Client: The target is the protease inhibitor Inh from Hyphomicrobiales: MRTARLPSDRSPCRFLMPLIVLAVFAGAPARAEEPLSSVIADGKPWEMIVVKRKASNILVFRPDGGGTISDSLVSINPTWRAAPGGICIRPRPEEAEKCLQLTRTKAGIEASQNGKTVWVLKR

The starting binder is this nanobody: QVQLQESGGGLVQAGGSLRLSCAASGSTSGILFMGWYRQAPGKEREFVAGIKSDGSINYADSVKGRFTISRDNDTVYLQMNSLKPEDTAVYYCAAISLSDDISELLQRYWGQGTQVTVSS

Predicted structure:
Amino acid sequence: MRTARLPSDRSPCRFLMPLIVLAVFAGAPARAEEPLSSVIADGKPWEMIVVKRKASNILVFRPDGGGTISDSLVSINPTWRAAPGGICIRPRPEEAEKCLQLTRTKAGIEASQNGKTVWVLKR
Amino acid sequence: QVQLQESGGGLVQAGGSLRLSCAASGSTSGILFMGWYRQAPGKEREFVAGIKSDGSINYADSVKGRFTISRDNDTVYLQMNSLKPEDTAVYYCAAISLSDDISELLQRYWGQGTQVTVSS
Repeated sequence: MRTARLPSDRSPCRFLMPLIVLAVFAGAPARAEEPLSSVIADGKPWEMIVVKRKASNILVFRPDGGGTISDSLVSINPTWRAAPGGICIRPRPEEAEKCLQLTRTKAGIEASQNGKTVWVLKR
Repeated sequence: QVQLQESGGGLVQAGGSLRLSCAASGSTSGILFMGWYRQAPGKEREFVAGIKSDGSINYADSVKGRFTISRDNDTVYLQMNSLKPEDTAVYYCAAISLSDDISELLQRYWGQGTQVTVSS
């Protein structure tokens, strides 16, 4: 019933045009989405507001997974890792890891636990 | 989850000495700082001396050379020499600890205070 006579001969036009157009689209910066943990962990200081106490700390997280959180009296050297929609933080090597969800808002980056904002990061 | 108990206050003549103690109990492994503050009548509470978990020590300028802070396990001491009437105050032990609750991050604790009275 059926005749399959289609020659596979349109090759030259497909090779030249699609490769050039694909290369332009592949370079678009809008495809690179940066998770908020990476935005936070740029090695520069953030004002970290502890919402419950209205207290302010300085937070510095680095791309290598290290950092500091400090105030006028104390400093700790936490580690951090990215998590889905958030960040997990280990305050000291012997402490349990604690995870927070991250949301960008007008106030800055909000960190929440169980739907409740606990920190606000401002720059 | 940290309790602080002070002792060693009292009445002493100017030029004399006292040694304050502050014993910490409870969940003490997370303590990052222990120190002493004081409050004279009608004045704000002011820093006197502190020791961090890394062993670094700070003093208020008004007590340098006269007061010495030291730590033995979960007890801190304040040796107060060459006492002056101006040192008369309630002395409070303070601690700063990591909190189990990330929403707090740090927790501050205060003792009930011990009276130091320096008579001339």

Numbering sequentially along each chain, how does it sit?

Consultant: The structures and binding effects here are all computed predictions, not experimental findings. The nanobody docks mainly through CDR3. Its Ile96, Leu105 and Leu106, with Leu32 from CDR1, cover a hydrophobic patch formed by target Ile69, Leu73, Val74 and Ile76. Binder Leu98 reaches target Pro91, Arg92 and Glu95, while binder Ile102 lies against target Lys98, Leu100 and Trp119. Salt bridges join binder Glu104 to target Lys52 and binder Arg108 to target Asp71.

Client: With that as the parent, what do G30P, L32F, D100T and L106M do?

Consultant: The variant ranks about the same, so the parent stays. Binder Phe32 covers target Val74 and Ile76 as leucine does, and binder Met106 moves from the former to the latter. Binder Thr100 removes a negative charge near target Glu95, without net benefit in this combination.

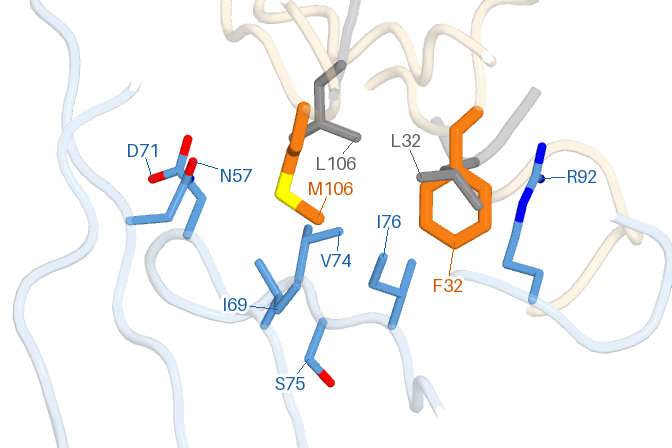
L106M and L32F near target Val74 and Ile76, with old side chains gray, new ones orange and target residues blue. These views use one predicted model apiece and draw its polar contacts as dashes; the text follows the consensus of the predictions, so the two can differ.

Client: What about L32T, L98D, L105I and R108N?

Consultant: That set ranks far worse, with no reliable docking arrangement. Making two interface leucines polar and removing the partner of target Asp71 could each hurt, but their effects cannot be separated.

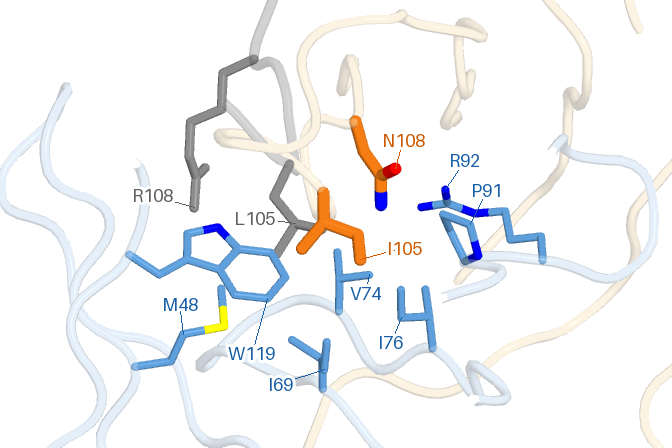
L105I and R108N, with target Ile69, Val74 and Ile76.

Client: And F33L, I102V, S103K and E104G?

Consultant: The ranking hardly moves, and none is kept. Binder Gly104 gives up the salt bridge to target Lys52, and binder Val102 shifts to target Val118. Closer contact between binder Leu33 and target Val74 may partly compensate.

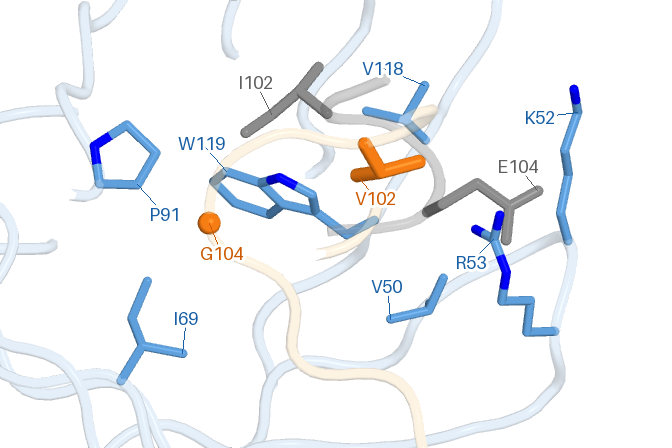
I102V and E104G, with target Lys52, Arg53, Val118 and Trp119.

Client: How does G30L fare alone?

Consultant: It ranks about level with the parent, which stays. The new CDR1 leucine only grazes target Arg92 and Glu95, charged neighbors that seem to offer it little.

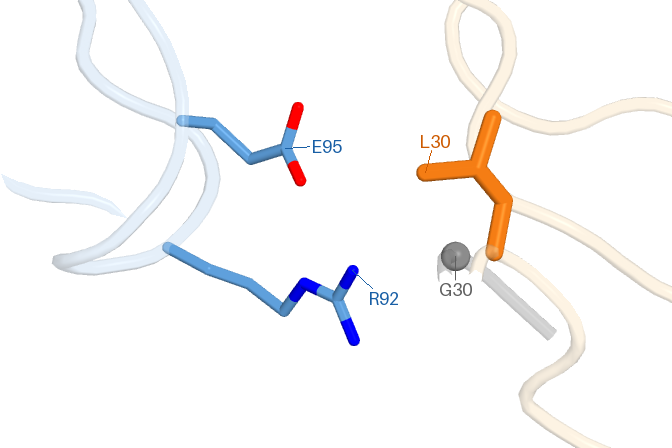
G30L beside target Arg92 and Glu95.

Client: What happens with D100R?

Consultant: Predicted binding is essentially unchanged, so it is not adopted. Binder Asp100 sits near the like charge of target Glu95 and makes a backbone hydrogen bond to target Lys98. Arginine removes both features, which may cancel out.

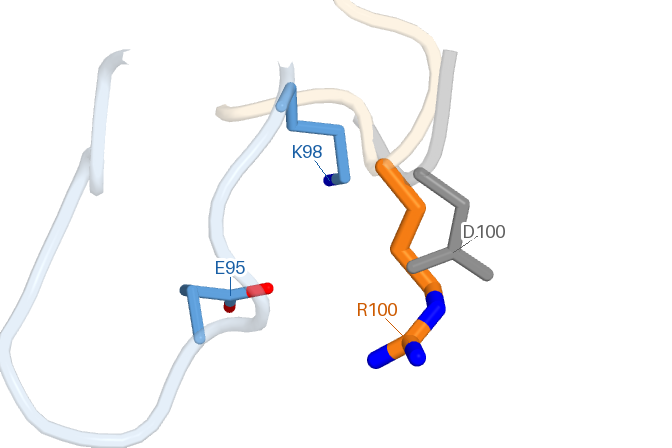
D100R beside target Glu95 and Lys98.

Client: How about the round with L32D, I96V, S103Y and L105V?

Consultant: It is far inferior by the score, and the binder cannot be placed with confidence. A charge facing target Val74 and Ile76, plus shorter side chains over the same hydrophobic patch, is a plausible cause.

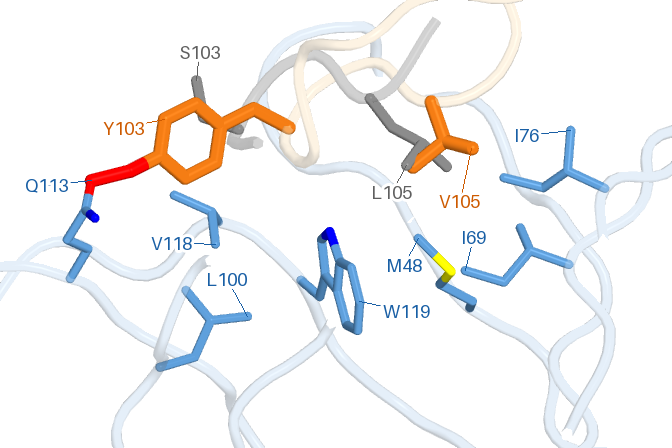
L105V and S103Y, with target Ile69, Val118 and Trp119.

Client: What does L106F do?

Consultant: It is predicted to bind far more tightly and becomes the parent. Binder Leu106 touches target Val74 and makes a backbone hydrogen bond to target Arg53. Phenylalanine loses that bond but spreads across target Ile69, Ser70, Asp71, Val74 and Ile76. Its broad ring probably covers nonpolar surface that leucine leaves exposed.

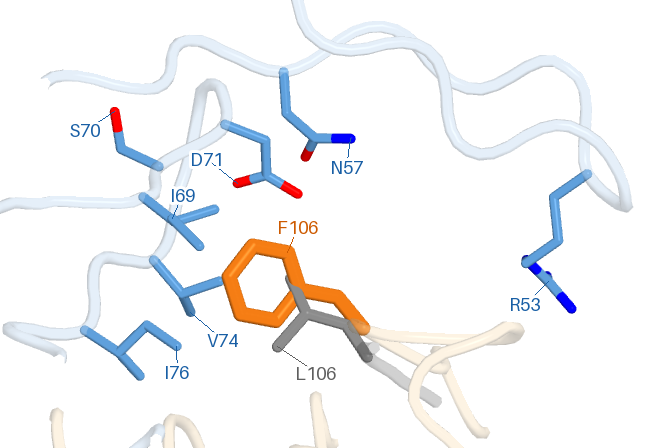
L106F among target Ile69, Ser70, Asp71, Val74 and Ile76.

Client: On that parent, what about F33I?

Consultant: It ranks far worse. Binder Ile33 meets target Val74 more closely than phenylalanine does, but binder Phe106 loses target Ser70 and Asp71. Isoleucine branches near the backbone and may disturb the ring's seating, though the contacts hardly explain so large a drop.

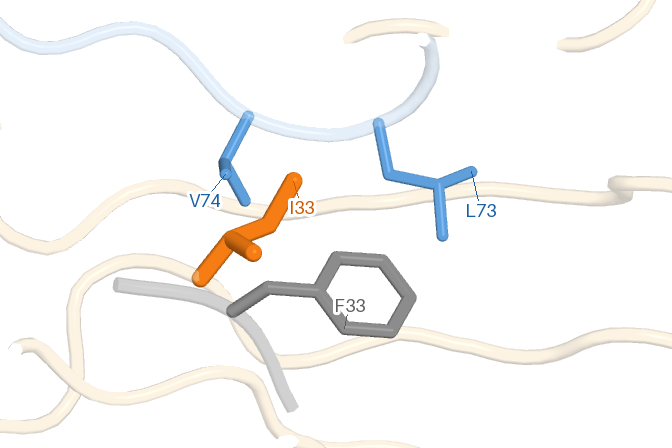
F33I beside target Leu73 and Val74.

Client: And S29D, I96N, L98N and D101Y together?

Consultant: That variant is predicted to bind far more weakly. The binder shifts, and none of the replaced positions holds a lasting contact. Swapping its hydrophobic Ile96 and Leu98 for asparagines probably removes anchors on target Leu73, Val74 and Ile76, though the other replacements may contribute.

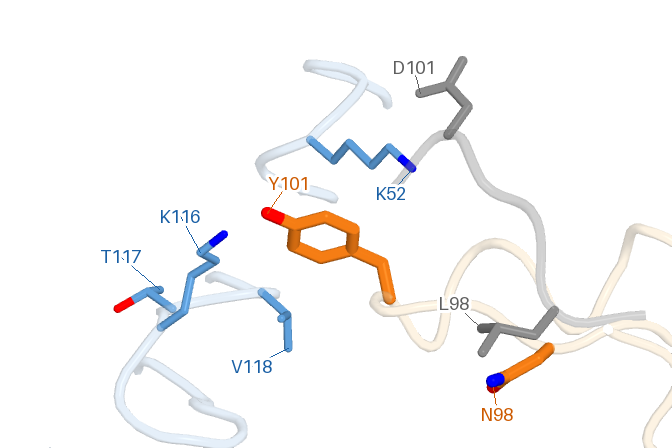
L98N and D101Y, with the old binder overlaid on the new pose near target Lys52 and Val118.

Client: What comes of I96L?

Consultant: The design ranks far worse. Binder Leu96 still touches target Leu73 and Val74, but binder Ile102 loses target Leu100 and binder Phe106 loses target Ser70. Since these side chains are isomers, shape apparently matters here beyond hydrophobicity.

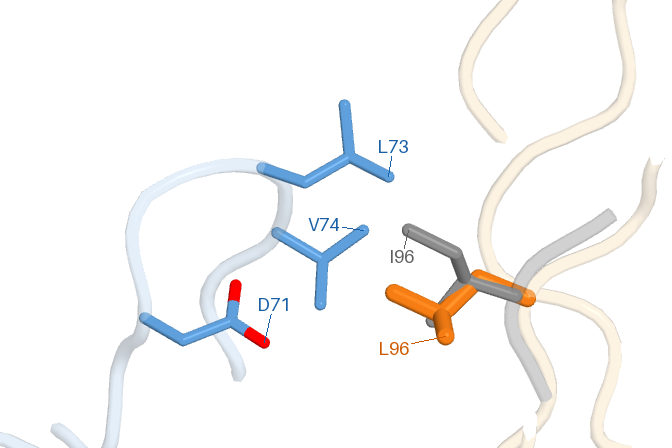
I96L beside target Asp71, Leu73 and Val74.

Client: How do I96V, S103G, L105R and F106A compare?

Consultant: By the score they are far inferior, and no dependable pose emerges. Alanine removes the binder's Phe106 ring, and arginine puts charge where its Leu105 meets target Val50. Both are likely costs, though neither is isolated.

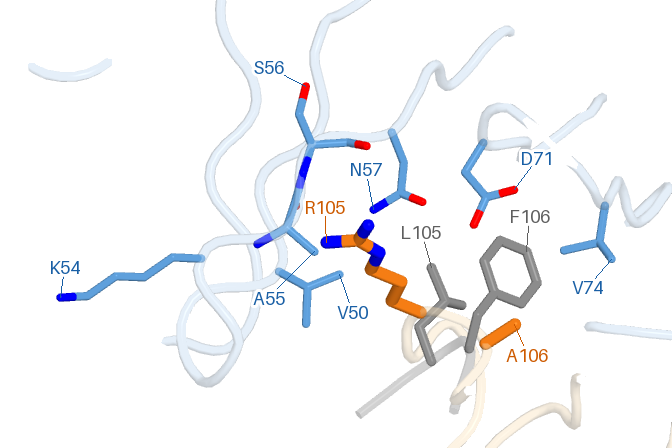
L105R and F106A overlaid on the parent's pose, near target Val50, Asn57, Asp71 and Val74.

Client: What about I102T?

Consultant: It ranks worse. Binder Thr102 keeps target Leu100 and Trp119 and gains a hydrogen bond to target Gln113, but leaves target Lys98. Binder Phe106 also loses part of its footprint. A small polar side chain seems a poor fit here, despite the added bond.

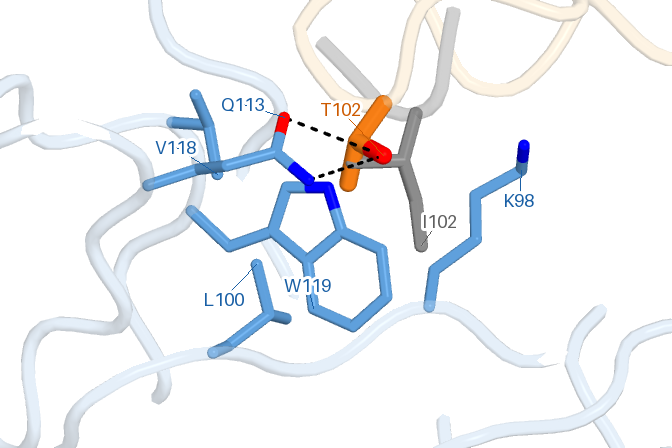
I102T among target Lys98, Leu100, Gln113 and Trp119.

Client: And D101N?

Consultant: It roughly ties with the parent and is not kept. Binder Asn101 turns a glancing contact with target Gln113 into a hydrogen bond. Binder Ile102, however, loses target Leu100 and its backbone bond to target Trp119, possibly offsetting that.

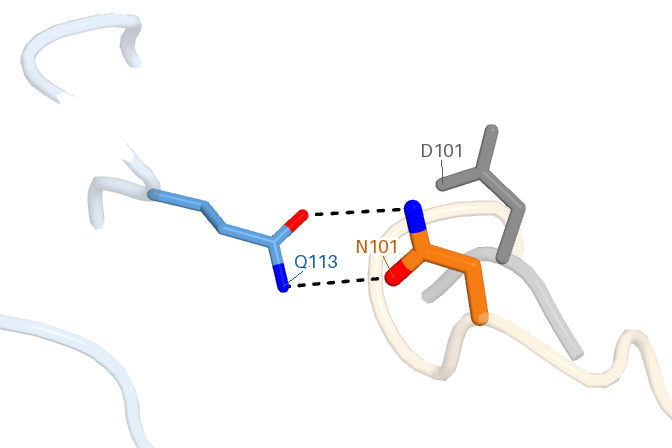
D101N beside target Gln113.

Client: What does L32V do?

Consultant: It is predicted to bind more weakly. Binder Val32 still reaches target Val74 and Ile76, but binder Phe106 loses target Ile69, and binder Glu104 loses a salt bridge to target Arg53. The shorter side chain may change how the whole interface settles.

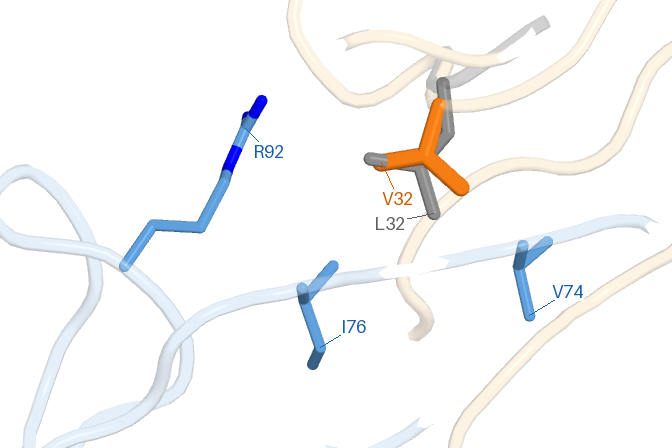
L32V near target Val74, Ile76 and Arg92.

Client: How does G30R fare?

Consultant: It ranks better and is carried forward. Where glycine only brushes target Arg92, binder Arg30 forms a salt bridge with target Glu95. That pairing apparently outweighs repulsion from Arg92, and leucine's lack of effect here suggests that charge matters more than bulk.

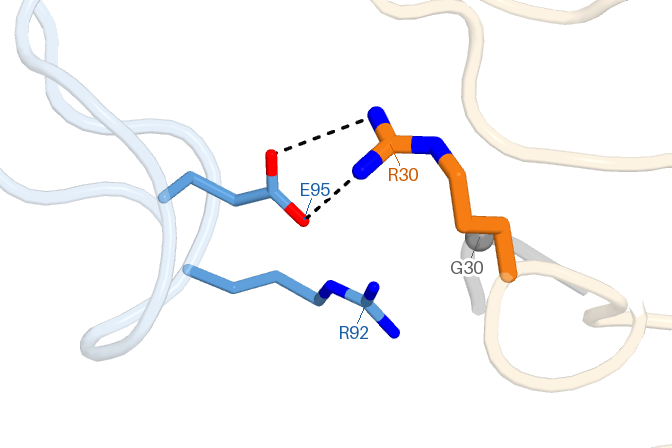
G30R beside target Arg92 and Glu95.

Client: What about adding F33L, N58L, I102Y and E104D?

Consultant: The combination is superior by the score and becomes the parent. Binder Tyr102 keeps isoleucine's partners and extends to target Pro91, Gln113 and Val118. Binder Asp104 pairs with target Arg53 in place of target Lys52. Binder Leu33 moves from target Leu73 to Val74, and binder Leu58 just reaches target Leu73. The ring's wider coverage is an attractive explanation, but no replacement earns the credit alone.

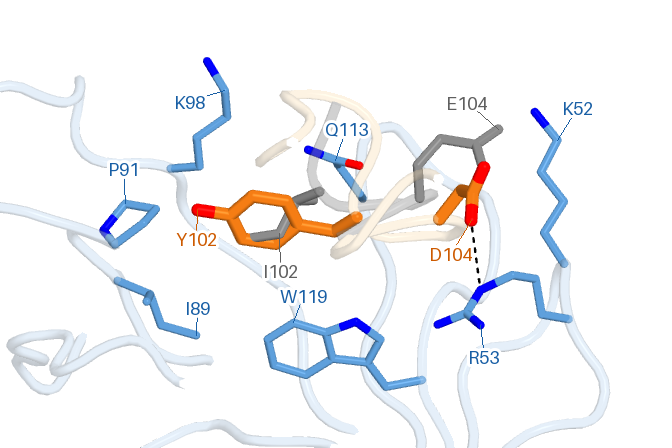
I102Y and E104D, with target Lys52, Arg53, Pro91, Gln113 and Trp119.

Client: From there, what do L33R, Y102N, S103G and D104E give?

Consultant: They rank far worse. Binder Asn102 hydrogen-bonds to target Lys98 and Gln113 but abandons tyrosine's hydrophobic partners, and binder Gly103 loses a backbone bond to target Lys52. Binder Arg33 still touches target Val74, and binder Glu104 keeps the salt bridge, so positions 102 and 103 are the likelier causes.

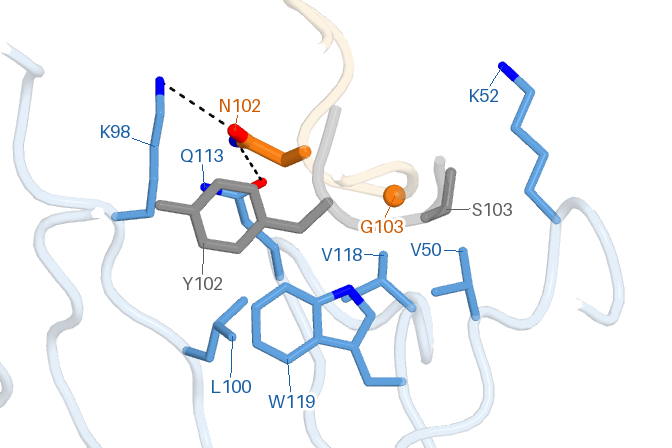
Y102N and S103G, with target Lys52, Lys98, Gln113 and Trp119.

Client: And L32R, Y102A, S103V and R108T?

Consultant: This variant is predicted to bind far more weakly. Binder Ala102 retains only target Lys98, binder Arg32 loses target Ile76, and binder Thr108 drops the salt bridge to target Asp71. New contact between binder Val103 and target Trp119 apparently cannot make up for these losses.

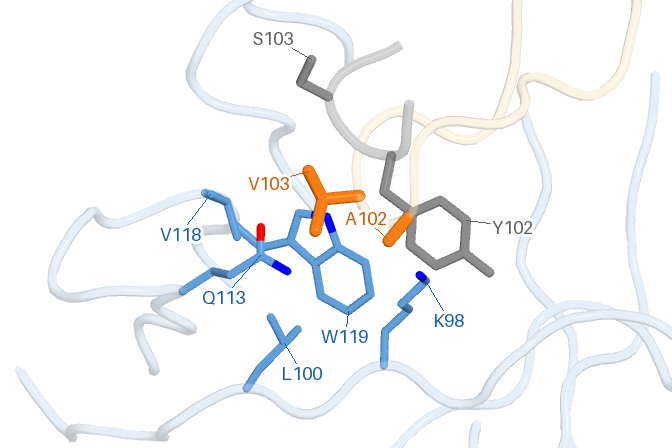
Y102A and S103V, with the old binder overlaid on the new pose near target Lys98, Val118 and Trp119.

Client: Which design is best overall?

Consultant: The one carrying G30R, F33L, N58L, I102Y, E104D and L106F. It ranks far better than the start, and its interface is confidently predicted. Its sequence is: QVQLQESGGGLVQAGGSLRLSCAASGSTSRILLMGWYRQAPGKEREFVAGIKSDGSILYADSVKGRFTISRDNDTVYLQMNSLKPEDTAVYYCAAISLSDDYSDLFQRYWGQGTQVTVSS

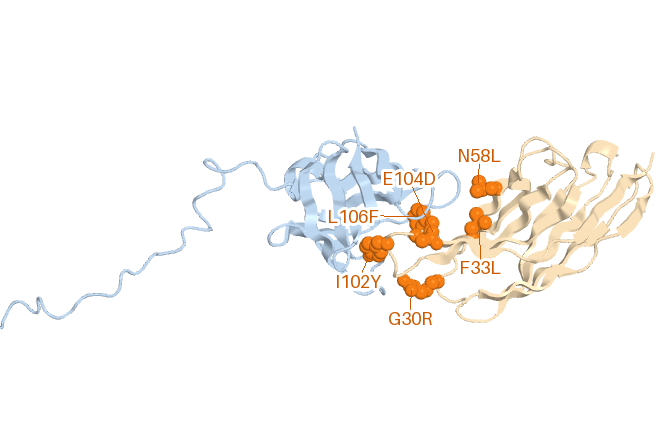
The final complex, with the target pale blue, the binder pale orange and the changed side chains as orange spheres.

Client: So what does this target want from a binder?

Consultant: The predictions favor two aromatic anchors in CDR3. Binder Phe106, over target Ile69, Val74 and Ile76, has the clearest support. Binder Tyr102, against target Leu100, Val118 and Trp119, is supported only as part of a group. They also favor specific hydrophobic shapes, namely binder Leu32 and Ile96, and probably Leu98. At the edges, binder Arg30 pairs usefully with target Glu95, and the best design keeps an acid at 104 for target Arg53 and arginine at 108 for target Asp71.

They disfavor small polar side chains at binder position 102, and combinations that put charged or polar residues on the hydrophobic patch. Even conservative replacements there call for care, since L32V, F33I and I96L all keep touching the patch yet are predicted to bind more weakly.